A binder to this site on Immunity protein 50, from Flavobacteriales, faced a problem of mixed chemistry. The target's strands and loops placed aliphatic and aromatic side chains among acids and bases, so covering the nonpolar surface risked burying a charge without a partner. The binder was a 112-residue nanobody, numbered here sequentially along the chain rather than by an antibody scheme. All structures and outcomes were computed, with each predicted complex judged at its interface; nothing was measured.

Target sequence: MKMNLSELILERKISDIKIGDNLNHNIEIIKEEEGDIPCIAGFYIRDYFFEIIVAKGIVVGIQFDFQYETRELSFLKFGDVEIVLSENTSLKNFKNFLDKVDIEFETVESKLESTKVILKKSNSSFYFDDENFKLFKLRVF

Starting nanobody: EVQLVESGGGLVQAGGSLRLSCVASGITLSPPWVAWYRQPPGNERDWVATIIVNILVYADSVKGRFTVSRDNAKNTLYLQMNSLEPEDTATYYCWDNEYNIWGQGTLVTVSS

Computed backbone of the complex, before any changes:
């Protein structure tokens, strides 16, 4: 079953969870970070695991982990142009897609863990491994 | 390289105030998720306050006395500490979630 991530990028929401809203009480919290920092709650949509970042009961961010996501059923679609997003998606192919759909982005390289591609208008960050240049995380604030 | 450098610590009398700074370098964007922690002498590191995007969260022990803020143009996180108590004596650290990095800390000593 395919997962369209374009809604998350374009509208900063997935299903009925939207950044800026109060946490939906119907969401099953599966994972919490311990401590006194904002908590992270996990939830499933059609067997896809998403994490939400919650502070003071407000959804402040949503993230998706592509590590070990081999199904190749997650995608972005803008107009008639589409790209599959999985742990096999390369930095080069992702940048080519963004150019093709005329989306502004910035690339930030770090020797710590990753190269980050930032979609400037949507405050979305795509993280690529520094050694193999494959996609491993999407985080939207 | 991404670095965090704290400053502004020192000796202050109880009831006094200090303002700590944490300057981030090595990136062109302000970190969206940063926090202050403190480590009292001989104790474990305790969370103090967090900025995540535009939301500020405080530990109960500092609410109403401490204020966290940031200046995106200077890439700097601040901790304004008022009504200081001897129990606030600690080395204060800033932390960035994105890179999971800590500064080296700045010592605050509050005397009676």
């Amino acid at each position: 079953m395919k997962m369209n991530l374009s809604e998350l990028i374009l509208e900063r929401k997935i299903s009925d969870i939207k950044i800026g809203d109060n946490l939906n009480h119907n969401i099953e919290i599966i994972k919490e970070e311990e401590g006194d920092i904002p908590c992270i709650a996990g939830f499933y949509i059609r067997d896809y695991f998403f994490e939400i970042i919650v502070a003071k009961g407000i959804v402040v961010g949503i993230q998706f982990d592509f590590q070990y996501e081999t199904r190749e059923l997650s995608f972005l679609k803008f107009g008639d142009v589409e790209i599959v997003l999985s742990e096999n998606t390369s930095l080069k192919n992702f940048k080519n897609f963004l150019d093709k759909v005329d989306i502004e982005f910035e690339t930030v390289e770090s020797k710590l863990e990753s190269t980050k591609v930032i979609l400037k208008k949507s405050n979305s960050s795509f993280y690529f491994d520094d050694e193999n240049f494959k996609l491993f995380k999407l985080r939207v604030f | 390289e991404v670095q965090l450098v704290e400053s502004g610590g020192g000796l202050v009398q109880a009831g006094g105030s200090l303002r700590l700074s944490c300057v981030a370098s090595g990136i062109t964007l302000s970190p969206p998720w940063v926090a202050w922690y403190r480590q009292p002498p001989g104790n474990e590191r305790d969370w103090v306050a967090t900025i995540i995007v535009n939301i500020l969260v405080y530990a109960d022990s500092v609410k109403g006395r401490f204020t966290v803020s940031r200046d995106n143009a200077k890439n700097t996180l601040y901790l304004q500490m008022n009504s200081l108590e001897p129990e606030d004596t600690a080395t204060y650290y800033c932390w960035d979630n994105e890179y999971n990095i800590w500064g080296q800390g700045t010592l605050v000593t509050v005397s009676s």

## Mutant 1: CDR1

The CDR1 edits p.Thr28Lys/p.Pro32Leu were predicted to be tolerated, leaving the running best unchanged. Lys28 gave up threonine's hydrogen bond to target Glu106 and found no steady partner, despite its complementary charge. Leu32 lay against target Phe141 as proline had. The hydrogen bond therefore appeared dispensable.

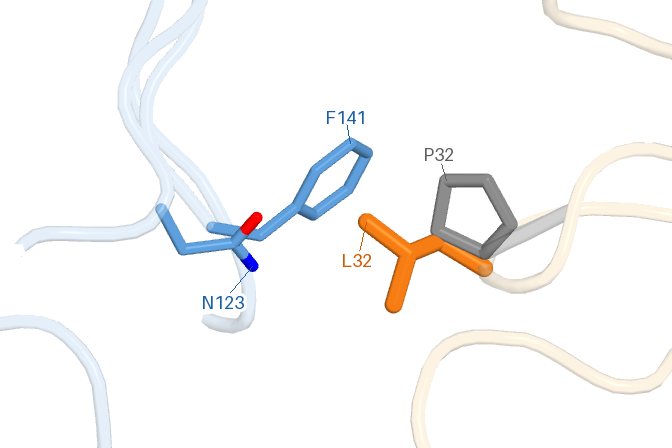
The p.Pro32Leu edit near target Asn123 and Phe141, with the old side chain gray, the new one orange and target residues blue. Here and below, any dashes link polar atoms that lie close in one sampled model; the text counts only contacts that most of the models share.

## Mutant 2: CDR1 and CDR3

With p.Pro32Ala/p.Tyr99Gly, the design scored about level with the start, which was retained. Ala32 no longer reached target Phe141, and Gly99 only grazed target Leu112, where tyrosine had covered both Ser110 and Leu112. The binder shifted, bringing its Val2 and Ile27 against target Lys111 and Leu112, respectively, perhaps compensating.

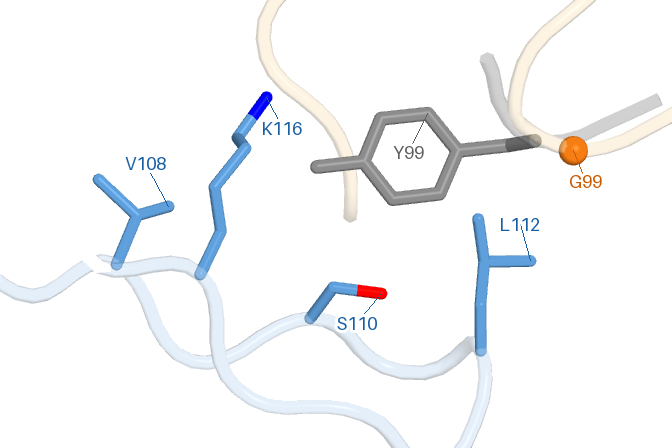
The p.Tyr99Gly edit with target Val108, Ser110, Leu112 and Lys116.

## Mutant 3: CDR2

The CDR2 pair p.Thr50Gly/p.Ile52Arg ranked far worse and was discarded. No reliable binding arrangement emerged. Thr50 had rested on target Pro38, and Ile52 on target Pro38, Val60 and Phe141. Forcing a charged arginine into that nonpolar patch was a plausible cause, although glycine also removed packing.

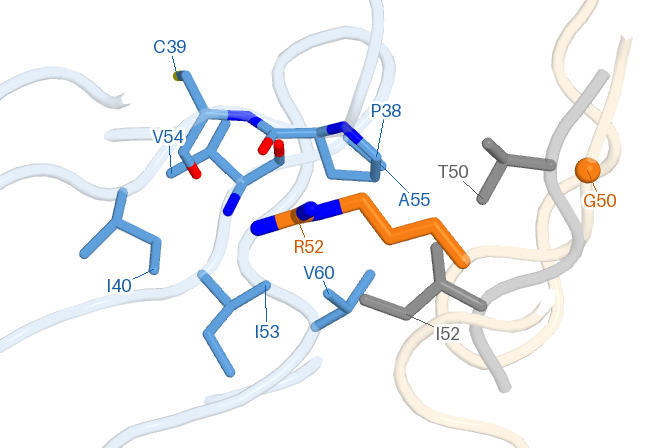
The p.Thr50Gly/p.Ile52Arg edits, laid onto the earlier pose, near target Pro38, Ile53, Ala55 and Val60.

## Mutant 4: CDR1 and CDR2

Predicted affinity was lower for p.Thr28Ile/p.Thr50Trp, so the start remained the running best. Ile28 lost the hydrogen bond to target Glu106. Trp50 reached target Ile37 as well as Pro38, but binder Trp33 left target Ile40, and the backbone hydrogen bond from binder Leu56 to target Lys56 disappeared. The bulky indole may have displaced its neighbours.

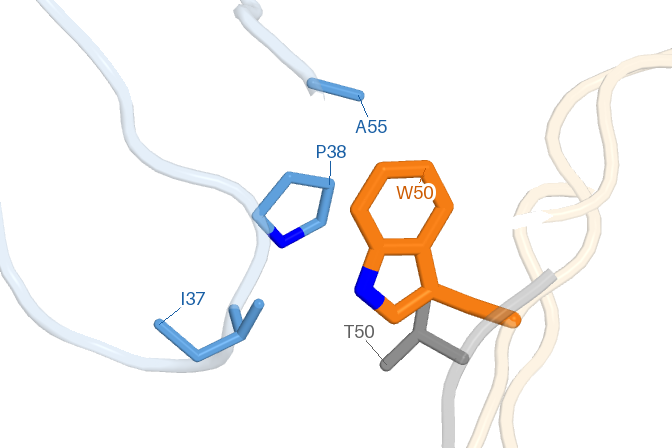
The p.Thr50Trp edit with target Ile37, Pro38 and Ala55.

## Mutant 5: CDR1 and CDR2

The combination p.Thr28Pro/p.Ile52Leu came out ahead in the prediction and became the running best. Pro28 also surrendered the bond to target Glu106. Leu52 kept target Pro38 and Val60 while exchanging Phe141 for Ile53. Binder Val53 gained target Val60, and target Asp36 acquired packing from binder Val57 and a salt bridge from binder Lys63. Leucine's different branching may have seated CDR2 better, though neither edit was tested alone.

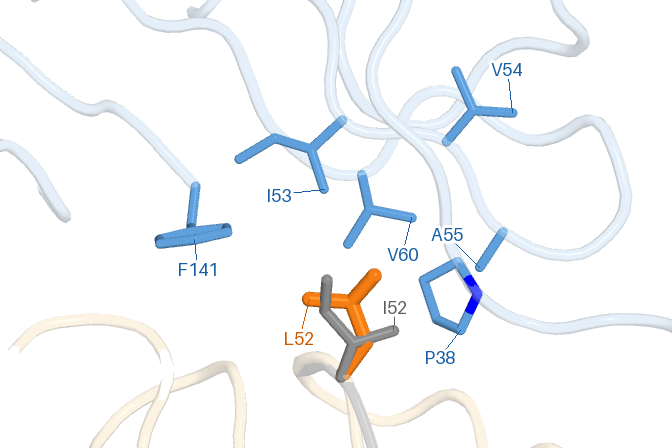
The p.Ile52Leu edit among target Pro38, Ile53, Val60 and Phe141.

## Mutant 6: CDR2 and CDR3

In the prediction, p.Val57Gly/p.Tyr99Met scored above the running best, and both edits were carried forward. Gly57 shed valine's contacts with target Asp36, Pro38 and Lys56, merely brushing Ile37. Whereas Tyr99 had rested on target Ser110, Met99 lay across Val108, Ser110 and Lys116 and hydrogen-bonded to Ser110 through the backbone.

The binder repositioned: its Pro28 met target Val108 and its Trp33 met target Arg139, while its Thr50 left target Pro38. Flexible methionine may have fitted the surface better than a rigid ring, or glycine may have permitted the movement.

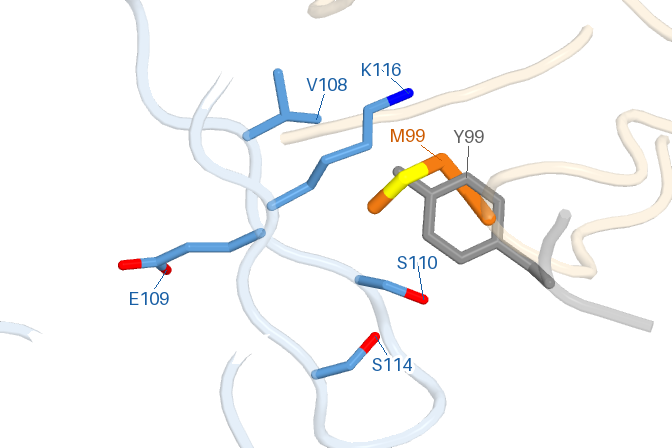
The p.Tyr99Met edit beside target Val108, Ser110 and Lys116.

## Mutant 7: CDR3

The CDR3 edits p.Asn100Ser/p.Ile101Asn ranked worse and were dropped. Asn100 had lacked a steady partner, and serine only skimmed target Leu112; Asn101 lost isoleucine's faint touch on target Ser110. The cost was probably indirect, since binder Trp33, Glu98 and Met99 lost their packing on target Arg139, Phe141 and Val108, respectively.

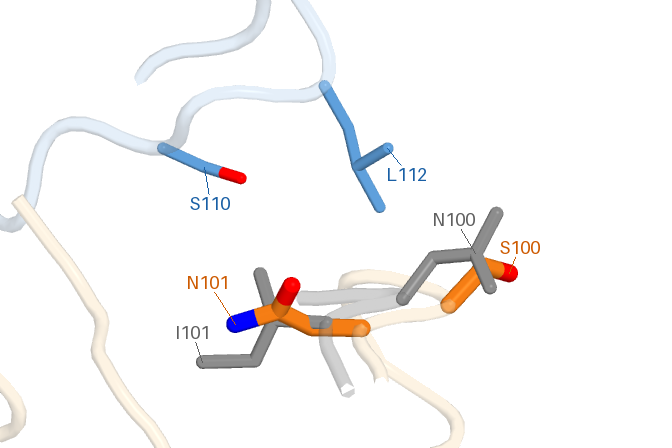
The p.Asn100Ser/p.Ile101Asn edits near target Ser110 and Leu112.

## Mutant 8: CDR1 and CDR3

Predicted affinity was essentially unchanged by p.Pro28Asn/p.Ile101Leu, and the running best stood. Pro28 had by then settled against target Glu106, Val108 and Ile118. Asparagine kept only Glu106 but added a backbone hydrogen bond to it, possibly an even trade. Leu101 lost the marginal contact with target Ser110.

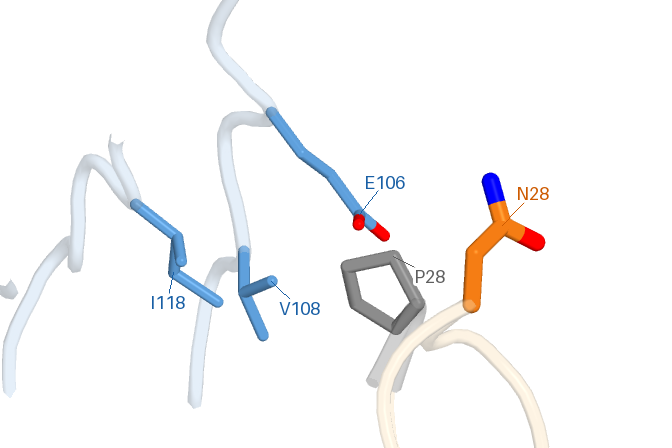
The p.Pro28Asn edit with target Glu106, Val108 and Ile118.

## Mutant 9: CDR2 and CDR3

The p.Leu56Phe/p.Glu98Tyr mutant fell far behind in the prediction and was rejected. Phe56 preserved the backbone bond to target Lys56. Glu98 had formed salt bridges with target Lys116 and Arg139, hydrogen-bonded to Tyr127 and touched Phe141. Tyrosine instead lay on target Ile118 and Ser125, hydrogen-bonding to the latter. A neutral ring probably could not replace a carboxylate between basic side chains.

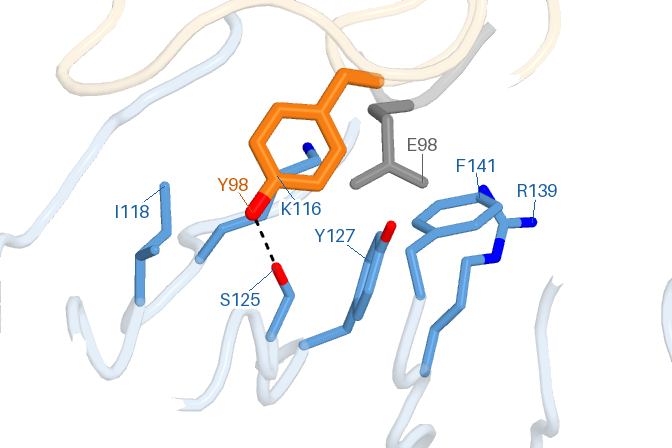
The p.Glu98Tyr edit among target Lys116, Ile118, Ser125, Tyr127 and Arg139.

## Mutant 10: CDR1

The edits p.Gly26Ser/p.Pro28Phe ranked about the same as the running best and were not adopted. Ser26 lost glycine's slight contact with target Val108, and Phe28 kept none of proline's packing, although binder Val2 reached target Val108. The contacts did not fully explain why so little changed.

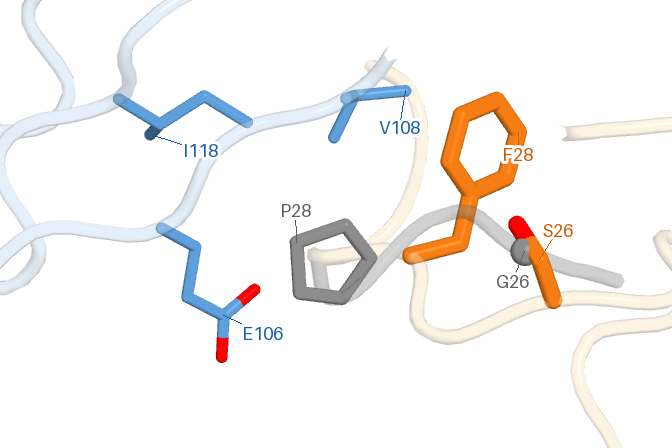
The p.Gly26Ser/p.Pro28Phe edits near target Glu106, Val108 and Ile118.

## Mutant 11: CDR1

The CDR1 pair p.Leu29Val/p.Pro32Asn was predicted to be advantageous and became the running best. Val29 retained leucine's contact with target Ile118 and added Lys120. Asn32 stayed against target Phe141 while hydrogen-bonding to Asn123, which proline's side chain could not do. Together these gains apparently outweighed the loss of the bond between binder Glu98 and target Tyr127.

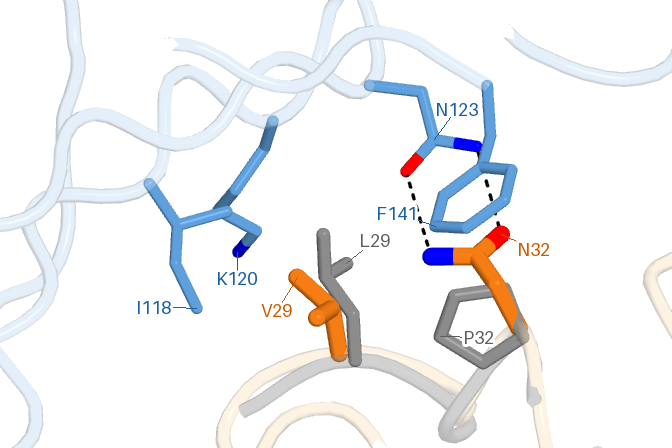
The p.Leu29Val/p.Pro32Asn edits with target Ile118, Lys120, Asn123 and Phe141.

## Mutant 12: CDR2 and CDR3

Though chemically conservative, p.Ile55Leu/p.Met99Ile scored far below the running best and was set aside. Leu55 kept target Ala55 and gained Val60, but lost Ile37, Lys56 and Ile58. Ile99 barely reached target Glu113, forfeiting methionine's packing on Val108 and Lys116 and its backbone bond to Ser110. Binder Pro28 and Val29 also lost packing, although Glu98 regained polar partners. Shape evidently mattered beyond hydrophobicity at one or both edited positions.

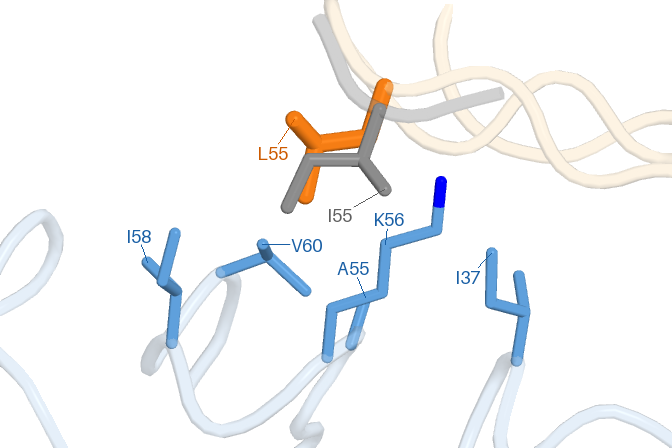
The p.Ile55Leu edit among target Ile37, Ala55, Lys56, Ile58 and Val60.

## Mutant 13: CDR2 and CDR3

The edits p.Thr50Met/p.Glu98Met were predicted to be severely damaging and were not kept. The complex could not be modelled with confidence. Thr50 had touched target Ile37, and Glu98 had paired with target Lys116 while resting on Phe141. Lost charge complementarity, crowding at position 50, or both could have been responsible.

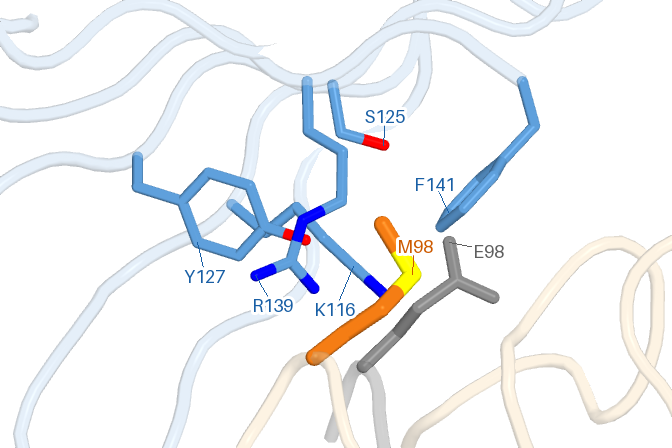
The p.Glu98Met edit near target Lys116, Tyr127, Arg139 and Phe141.

## Mutant 14: CDR2 and CDR3

For p.Leu56Asp/p.Glu98Tyr, predicted affinity was far lower, and the running best stayed in place. Again there was no dependable arrangement to inspect. Tyr98 removed the charge that had paired with target Lys116, while Asp56 introduced one where leucine had bonded to target Lys56 through the backbone. Repeated losses implicated the removal of Glu98 without isolating it.

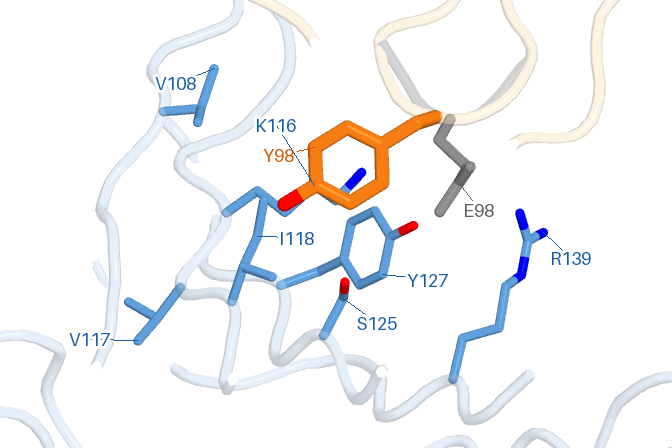
The p.Glu98Tyr edit, laid onto the earlier pose, near target Lys116, Ile118, Tyr127 and Arg139.

## Mutant 15: CDR2 and CDR3

The pair p.Leu56Val/p.Asn97Thr ranked far worse and was discarded. Val56 maintained the backbone bond to target Lys56, but the shorter Thr97 lost asparagine's hydrogen bond to target Arg139. Binder Glu98 picked up a salt bridge to that arginine, while framework Trp47 left target Ile37. These changes only partly accounted for so large a decline.

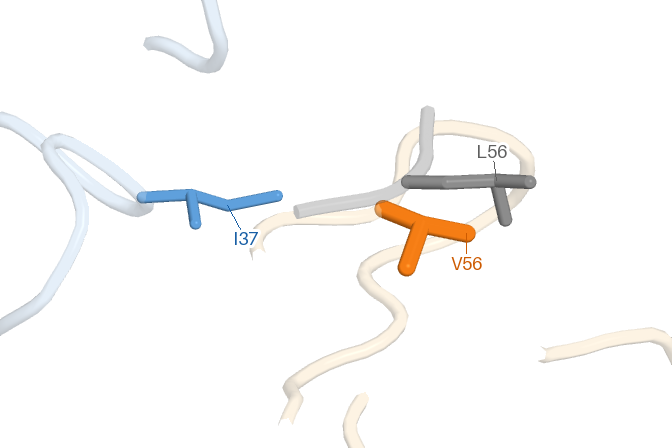
The p.Leu56Val edit with target Ile37.

## What the target favored

Mutant 11 was the best overall. It carried p.Thr28Pro/p.Leu29Val/p.Pro32Asn/p.Ile52Leu/p.Val57Gly/p.Tyr99Met and ranked far better than the start, with a confidently predicted interface.

Final nanobody: EVQLVESGGGLVQAGGSLRLSCVASGIPVSPNWVAWYRQPPGNERDWVATILVNILGYADSVKGRFTVSRDNAKNTLYLQMNSLEPEDTATYYCWDNEMNIWGQGTLVTVSS

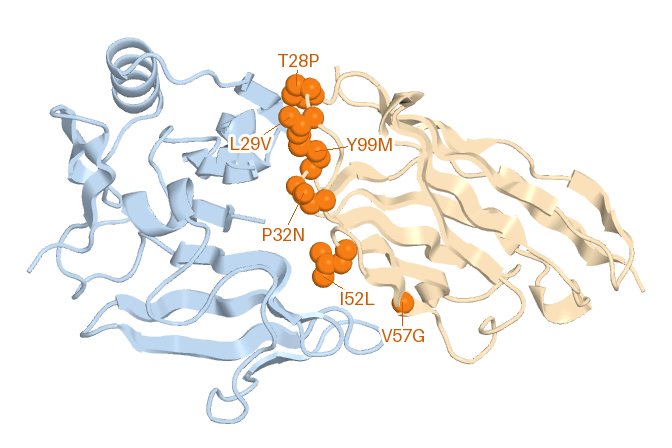
The final complex, with the target pale blue, the binder pale orange and side chains differing from the start shown as orange spheres.

Because edits came in pairs, individual preferences remained inferences. The predictions favored aliphatic binder residues, Leu52 and Ile55, on the target patch around Ile37, Pro38, Ala55, Ile58 and Val60, flanked by binder Trp33 and Trp47, with Gly57 alongside. In CDR3 they favored acidic Glu98 opposite target Lys116, the Asn97 amide at target Arg139, and flexible Met99 across target Val108 and Lys116. In CDR1 they favored compact Val29 on target Ile118 and Lys120, and Asn32 bonding to target Asn123, while position 28 accepted varied chemistry.

The predictions argued against charge at binder position 52, neutral replacements for Glu98, and swapping Thr50 for glycine or a larger residue. Mutants altering binder Leu56 also fared poorly, even when its backbone bond survived, and the result at positions 55 and 99 warned against treating hydrophobic side chains as interchangeable.